Mutations in a minibinder against an AraC family transcriptional regulator

The target was an AraC family transcriptional regulator from Alphaproteobacteria, possibly a single domain of it.

Target sequence: MGTVCEAIYADPADPRGSEAWGAELGMSGRTLARRFEAELGMSFRSWRRRLRLFKAIELLGGGMDVTQTAMELGYGSSSAFIYAFRTDMGCGPQTYMRGRMMSLVTR

Starting binder sequence: NEMAEMVEEFVEELKKEIDEATTGEEFDEIFDKILSMNAVVLTSSELSKKEKKKFRKLTRKLLKKLAKKLWKLFRERLRRRRRKKKKKKKK

The predicted pose of the binder on its target:
């Protein structure tokens, strides 16, 4: 149970996320992804990507710069990381960290 | 400290939301709230170093709780489907 969660959180760069989750249940990664969406109404790939972004925010907030964060998460460049972050979050990582501080206060 | 009290209350609200969540939409919404809280805690000038460390640990626990709930729900729904198949075959 906790092993799958820990694997994704501990190694956000691991491309085998659905395969590792499937192995615990005795099914292929493809089958897992299909069943996950059918039962929960959300994409497994999208959910896994969100966990990776959470790790990115944790690293950035802890003082790691954008380049180091990209490398830690397994991106080929800081540009690739920024593109992925912007695509998913709607803004760059530095802008996101600044804007989210205001959002909690105004909830 | 007012900021610390606000964060503590938010953590307790999120725990309740996680316990009650049953849909992917709810899990996504809760995830967004955890991200927002984590960003505030990590960048706040109003929280002490000790308070930031405490809340970062609580934020990690919330994410683990959310992931465990999601996985538990997924496994329960798979098990119900397998049980329905068994009942259908016996007929």
């Amino acid at each position: 149970m906790g092993t799958v969660c820990e694997a994704i959180y501990a190694d956000p760069a691991d491309p085998r996320g659905s395969e590792a989750w499937g192995a615990e249940l005795g099914m292929s990664g493809r089958t897992l992804a299909r069943r996950f969406e059918a039962e929960l109404g959300m994409s497994f790939r999208s959910w896994r990507r969100r966990l990776r972004l959470f790790k990115a925010i944790e690293l950035l907030g802890g003082g790691m710069d954008v380049t180091q964060t990209a490398m830690e998460l397994g991106y080929g460049s800081s540009s690739a990381f920024i593109y992925a972050f912007r695509t998913d979050m709607g803004c760059g990582p530095q802008t996101y960290m600044r804007g989210r501080m205001m959002s909690l206060v105004t909830r | 400290n007012e900021m610390a009290e606000m964060v503590e209350e938010f953590v307790e609200e999120l725990k309740k939301e996680i316990d009650e969540a049953t849909t992917g939409e709810e899990f996504d919404e809760i995830f967004d709230k955890i991200l927002s809280m984590n960003a505030v805690v990590l960048t706040s000038s109003e929280l002490s170093k000790k308070e930031k460390k405490k809340f970062r640990k609580l934020t990690r626990k919330l994410l683990k709780k959310l992931a465990k709930k999601l996985w538990k729900l997924f496994r329960e729904r798979l098990r119900r489907r397998r049980r329905k198949k068994k009942k259908k075959k016996k007929k």

The effect of each mutation was inferred from how a model judged the predicted interface, so structures and outcomes alike were computed, not measured.

Round 1. S36A changed a serine in the binder's second helix that only grazed target Arg100. In silico, the variant's affinity was on par with that of the starting design, which remained the template for further mutations. Ala36 rested against target Leu104, and the lost hydroxyl had apparently contributed little.

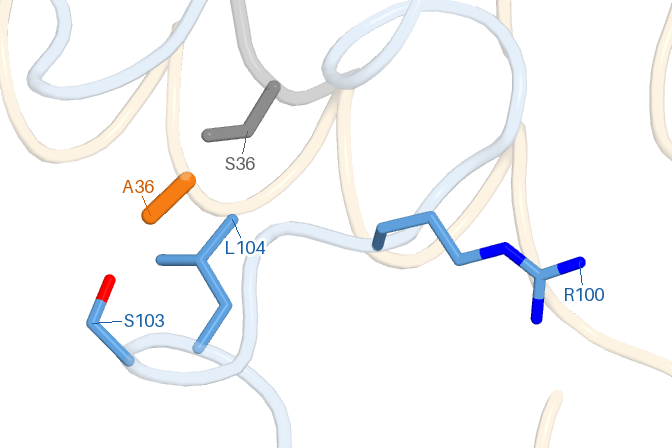
S36A, with the old side chain in gray, the new one in orange and target Arg100, Ser103 and Leu104 in blue. The close-ups each come from a single predicted structure, whose polar contacts are dashed; the text follows the consensus of the predictions, so the two can differ.

Round 2. L70V shortened a third-helix leucine that lay against target Phe36, Leu40 and Trp47. The variant was predicted to be a stronger binder than the template, and replaced it. Val70 kept both aromatic neighbours and exchanged target Leu40 for Met42, which binder Phe27 now also reached. A smaller hydrophobic side chain may have let the helices settle better on this patch.

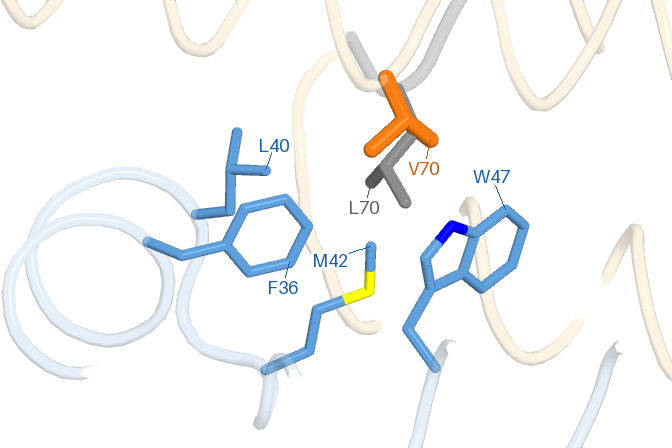
L70V beside target Phe36, Leu40, Met42 and Trp47.

Round 3. A67P, F74W and R75H were made together in the third helix. Ala67 had touched target Cys5, Arg75 target Met1, and Phe74 target Leu32, Arg35, Phe36, Glu39 and Leu40. Were the binder to take on all three, the predicted result would be a large loss of binding. No reliable placement emerged. Proline may have disrupted the helix, or tryptophan overfilled its site, but the effects could not be separated.

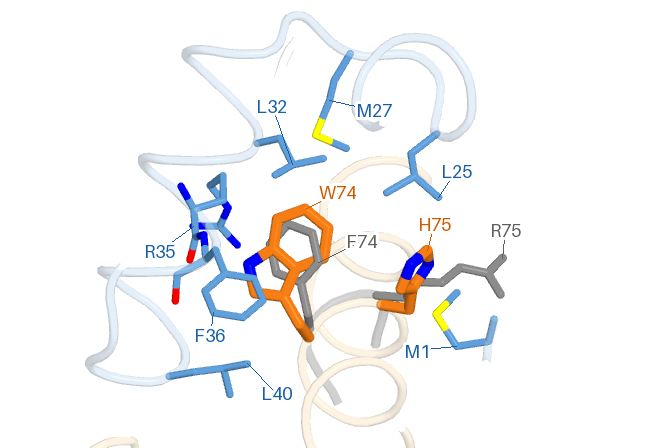
F74W and R75H near target Met1, Leu32, Arg35, Phe36 and Leu40.

Round 4. L35M replaced a second-helix leucine in contact with target Phe54 and Met89. When it was introduced, the modelled complex was about as tight as before, and the template stood. Met35 kept both partners, suggesting that either hydrophobic side chain could fill this space.

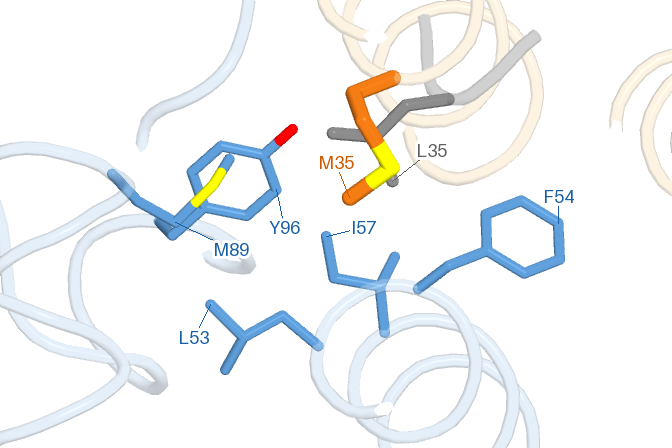
L35M among target Leu53, Phe54, Ile57, Met89 and Tyr96.

Round 5. R81K altered a third-helix arginine that formed a salt bridge with target Glu39 but sat near the positive target Arg35. The variant's computed binding was on par with that of the template, and it was set aside. Lys81 reproduced both the attraction and the repulsion, probably explaining the similar result.

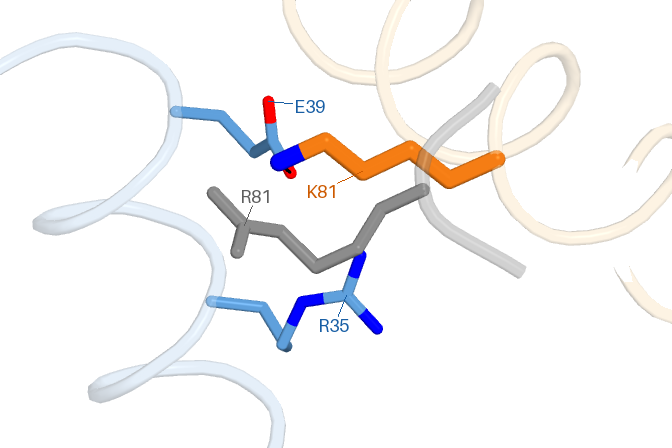
R81K with target Arg35 and Glu39.

Round 6. D32S and N38L in the second helix were combined with R81Y in the third. Asp32 had formed a salt bridge with target Arg50, Asn38 had touched target Phe54, and Arg81 had sat by target Arg35 and Glu39. In silico, affinity improved over the template, and all three mutations were carried forward. Ser32 had no lasting contact, Leu38 spanned target Phe54, Ile57 and Glu58, and Tyr81 lay against target Arg35. Wider hydrophobic coverage, relief of charge repulsion or both may have outweighed the lost salt bridges.

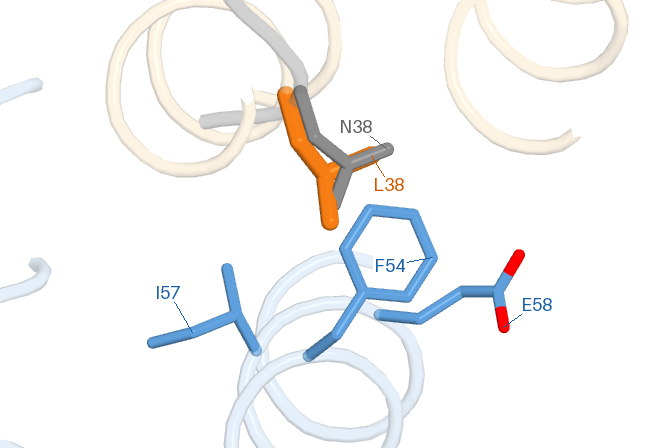
N38L beside target Phe54, Ile57 and Glu58.

Round 7. R60K exchanged a third-helix arginine that leaned on target Phe54 and paired with target Glu58. The variant was predicted to bind much like the template and was not kept. Lys60 preserved both interactions and also touched target Tyr9, so either long, positive side chain seemed adequate.

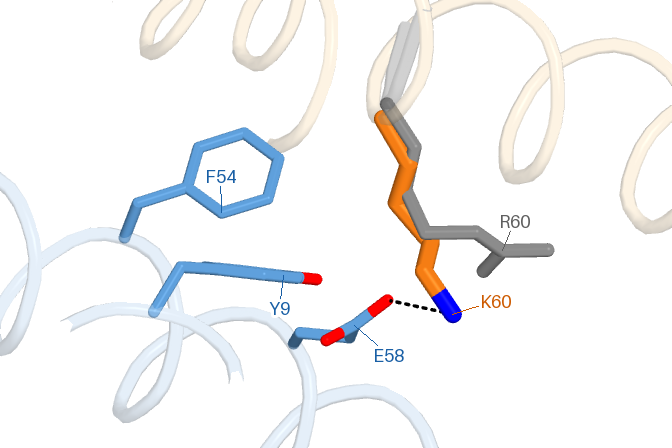
R60K with target Tyr9, Phe54 and Glu58.

Round 8. K68Q removed the charge from a third-helix residue in marginal contact with target Glu6. Were the binder to adopt it, essentially no change in binding would be expected, so the template stayed. Gln68 touched target Thr3 instead, and the lysine's charge had probably mattered little.

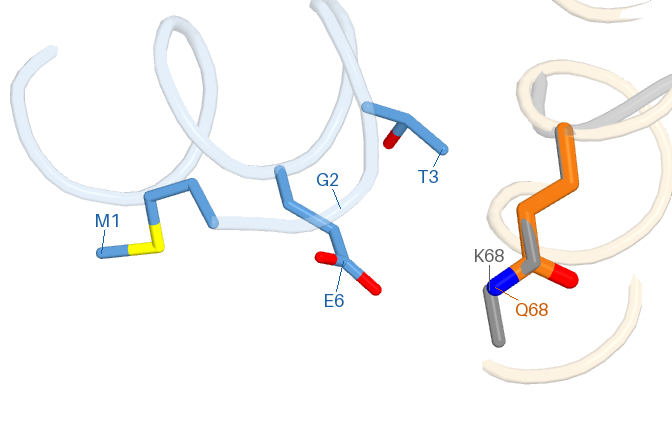
K68Q near target Met1, Gly2, Thr3 and Glu6.

Round 9. F31H and L35F in the second helix accompanied F74Y in the third. Phe31 had contacted target Arg50 and Phe54, Leu35 target Phe54, Ile57 and Met89, and Phe74 the site around target Phe36. When these were introduced, the modelled complex was far weaker, and the template was retained. The binder's position was too uncertain to assign contacts. Added polarity at binder positions 31 and 74, or added bulk at 35, could have spoiled the hydrophobic packing.

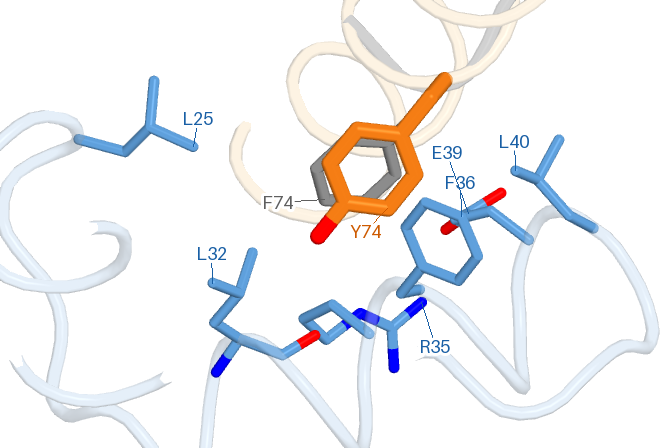
F74Y, with the variant laid onto the earlier design's pose, near target Leu32, Arg35, Phe36, Glu39 and Leu40.

Round 10. F27K and A39I in the second helix were joined by L78K in the third. Phe27 had touched target Met42, Ala39 target Arg100, and Leu78 target Met27 and Arg35. This variant's predicted binding was far weaker than that of the template, and it was dropped. No dependable arrangement of the complex was found. Both lysines put charge where hydrophobic contacts had been, one near target Arg35, which was a plausible cause, although the bulkier Ile39 could also have contributed.

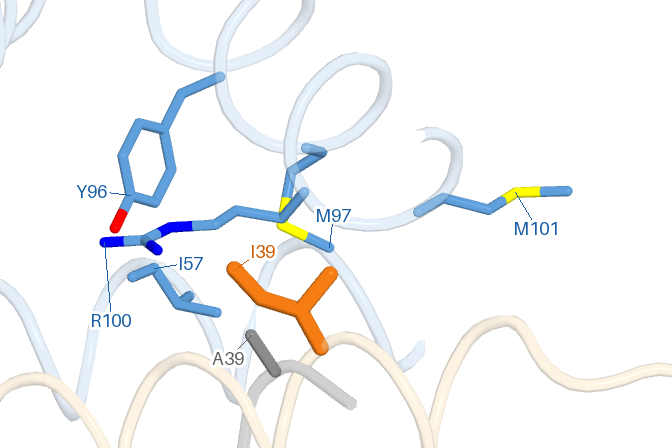
A39I among target Ile57, Tyr96, Met97, Arg100 and Met101.

Round 11. L66V, L78E and Y81W all fell in the third helix. Leu66 had rested on target Trp47, Leu78 on target Met27 and Arg35, and Tyr81 on that same arginine. In silico, affinity declined relative to the template, which was kept. Each new residue retained these partners, and Glu78 gained a salt bridge to target Arg35 while approaching target Glu39. That repulsion, or the cost of partly burying a charge, may have outweighed the bridge, though no mutation was tested alone.

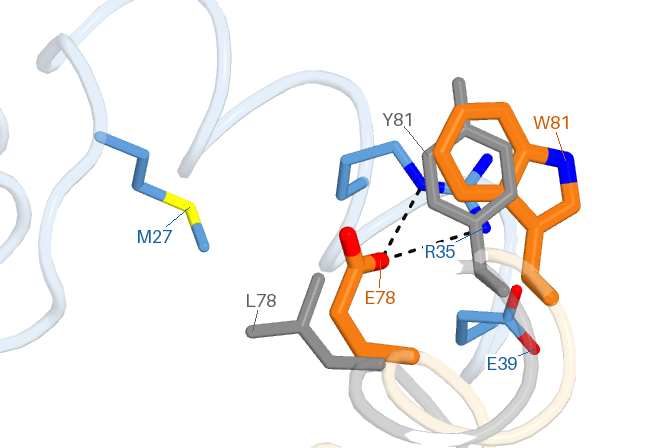
L78E and Y81W with target Met27, Arg35 and Glu39.

Round 12. S32D in the second helix came with A67Y and R75E in the third. Of the old residues, only Ala67 had a steady partner, target Cys5. The variant was predicted to bind about as well as the template and was not adopted. Asp32 regained its salt bridge to target Arg50, and Glu75 touched target Met1. Tyr67 met target Trp47 and Leu51 and hydrogen-bonded to the tryptophan's backbone. These added contacts did not explain the unchanged outcome.

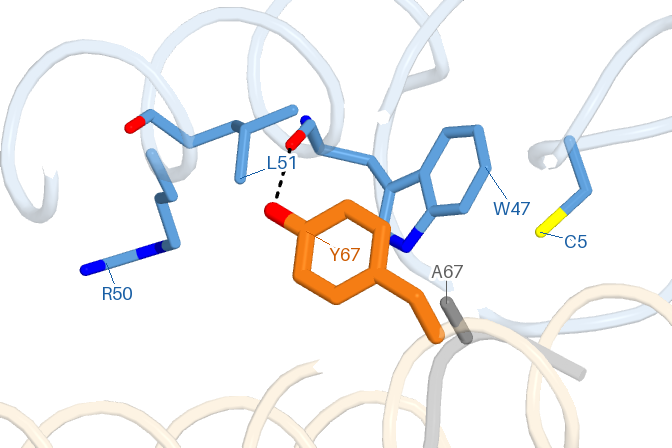
A67Y beside target Cys5, Trp47, Arg50 and Leu51.

Round 13. I34V, S44G and R82I altered the second helix, a loop and the third helix, respectively. Ile34 had touched target Phe54, Ser44 had no consistent partner, and Arg82 had hydrogen-bonded to the backbone of target Leu25. The expected result of taking them on was little change in binding, and the template stood. Val34 still reached target Phe54, while Gly44 and Ile82 made no stable contact, suggesting that the hydrogen bond was dispensable.

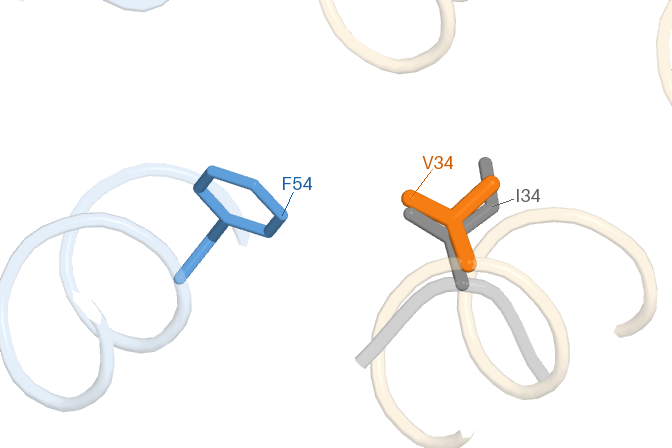
I34V next to target Phe54.

Round 14. I34F in the second helix and T59M and V70Y in the third each enlarged a side chain. Ile34 and Thr59 had touched target Phe54, and Val70 target Phe36, Met42 and Trp47. When they were introduced, the computed complex was weaker, and none was kept. The new residues held those contacts and Tyr70 added target Leu40, but binder Phe27, Leu42 and Leu66 lost touch with target Met42, Ile57 and Trp47, respectively. The extra bulk may have displaced its neighbours, consistent with the preference for valine over leucine in round 2.

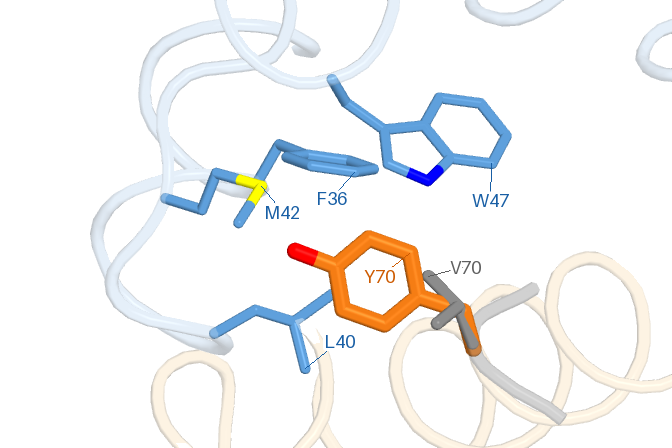
V70Y beside target Phe36, Leu40, Met42 and Trp47.

Round 15. S36A in the second helix was combined with L63F and A67Y in the third. Ser36 had brushed target Tyr96 and Arg100, Leu63 had lain on target Leu51 and Phe54, and Ala67 on target Cys5. This variant's predicted binding was far stronger than that of the template, and it became the new one. The Ala36 backbone hydrogen-bonded to target Tyr96, and Phe63 added target Tyr9 and Arg50 to the leucine's partners. Tyr67 nestled among target Cys5, Ile8, Tyr9, Trp47 and Leu51, with hydrogen bonds from its hydroxyl to the tryptophan's backbone and between its own backbone and the tryptophan's side chain. S36A alone and A67Y in another combination had brought no gain, so the two rings, a helical turn apart, may have worked together.

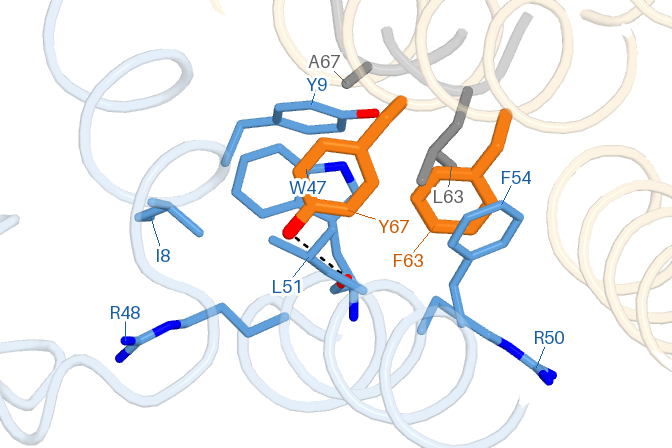
A67Y and L63F among target Ile8, Tyr9, Trp47, Arg50, Leu51 and Phe54.

Round 16. R77E reversed the charge of a third-helix arginine that lay against target Glu39 and hydrogen-bonded to its backbone. In silico, affinity declined sharply relative to the template, so Arg77 stayed. Glu77 still touched target Glu39, but the hydrogen bond was gone and two negative charges sat close together, probably accounting for the loss.

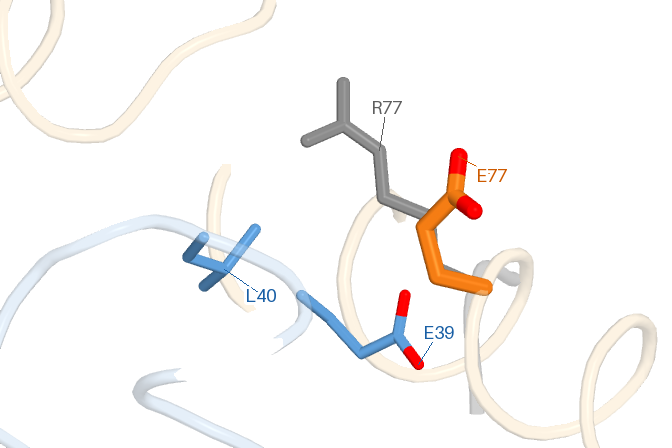
R77E with target Glu39 and Leu40.

Round 17. Y67M replaced the third-helix tyrosine that was hydrogen-bonded to target Trp47 and flanked by target Cys5, Ile8, Tyr9 and Leu51. The variant was predicted to be a far weaker binder than the template and was discarded. Met67 reached only target Cys5, Trp47 and Leu51 and made no hydrogen bonds to them. A flexible hydrophobic chain was apparently not enough here.

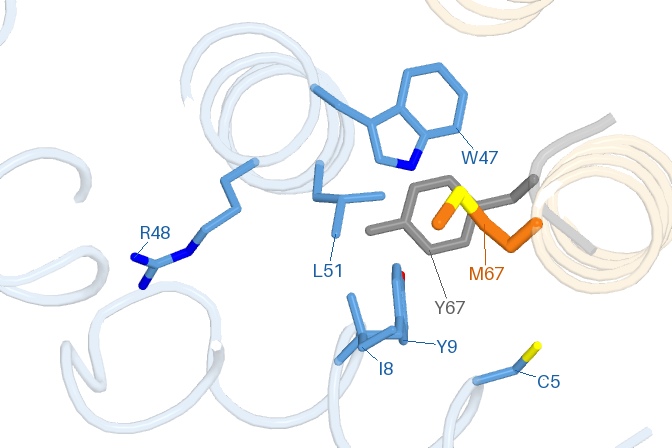
Y67M among target Cys5, Ile8, Tyr9, Trp47 and Leu51.

Round 18. Y67F removed only the hydroxyl of the same tyrosine, the group bonded to the backbone of target Trp47. Were the binder to take it on, the predicted result would be a large loss of binding, and the template was left unchanged. Phe67 touched target Cys5, Ile8 and Trp47 but lost the hydrogen bonds and the contacts with target Tyr9 and Leu51. Together with the methionine result, this suggested that the hydroxyl anchored the ring in its site.

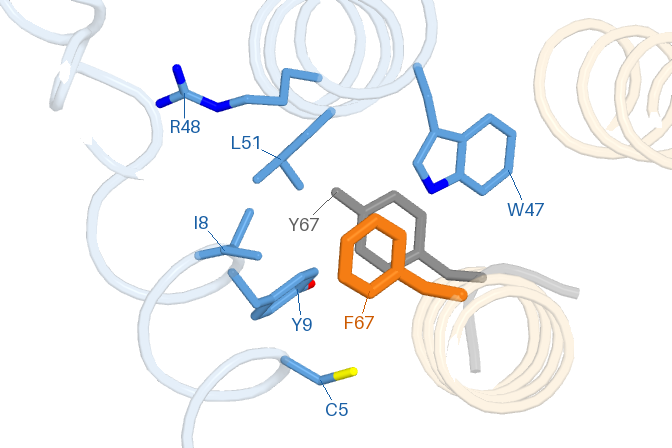
Y67F among target Cys5, Ile8, Tyr9, Trp47 and Leu51.

The best design was the template from round 15, carrying D32S, S36A, N38L, L63F, A67Y, L70V and R81Y. It was predicted to bind far more strongly than the starting design, and its interface was modelled with confidence.

Final binder sequence: NEMAEMVEEFVEELKKEIDEATTGEEFDEIFSKILAMLAVVLTSSELSKKEKKKFRKLTRKLFKKLYKKVWKLFRERLRRYRRKKKKKKKK

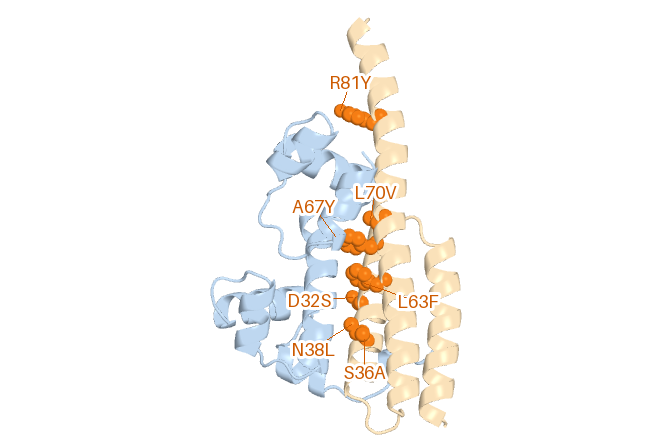
The whole final complex, with the target in pale blue, the binder in pale orange and the side chains that differ from the start as orange spheres.

The predictions favored a binder whose second and third helices covered the target's hydrophobic surface around Phe36, Trp47, Leu51, Phe54 and Ile57. Single mutations gave the clearest preferences at three binder positions: tyrosine at 67, to pack and hydrogen-bond at target Trp47; arginine over glutamate at 77, beside target Glu39; and the compact valine over leucine at 70. Phenylalanine at binder position 63, leucine at 38 and tyrosine at 81 were favored only as parts of combinations. Binder Phe27, Phe31, Leu35, Trp71, Phe74 and Leu78 supplied much of the remaining hydrophobic contact, with methionine tolerated at 35. Either arginine or lysine at binder position 60 served to pair with target Glu58.

The predictions argued against removing the hydroxyl of binder Tyr67 or placing an acid near target Glu39. Less certainly, because the mutations came in groups, they also disfavored proline within the third helix, polar or charged replacements at hydrophobic contacts, and extra bulk at binder positions 34, 59 and 70. Added salt bridges did not ensure better predicted binding, which seemed to depend more on well-fitted hydrophobic side chains and well-placed hydrogen bonds.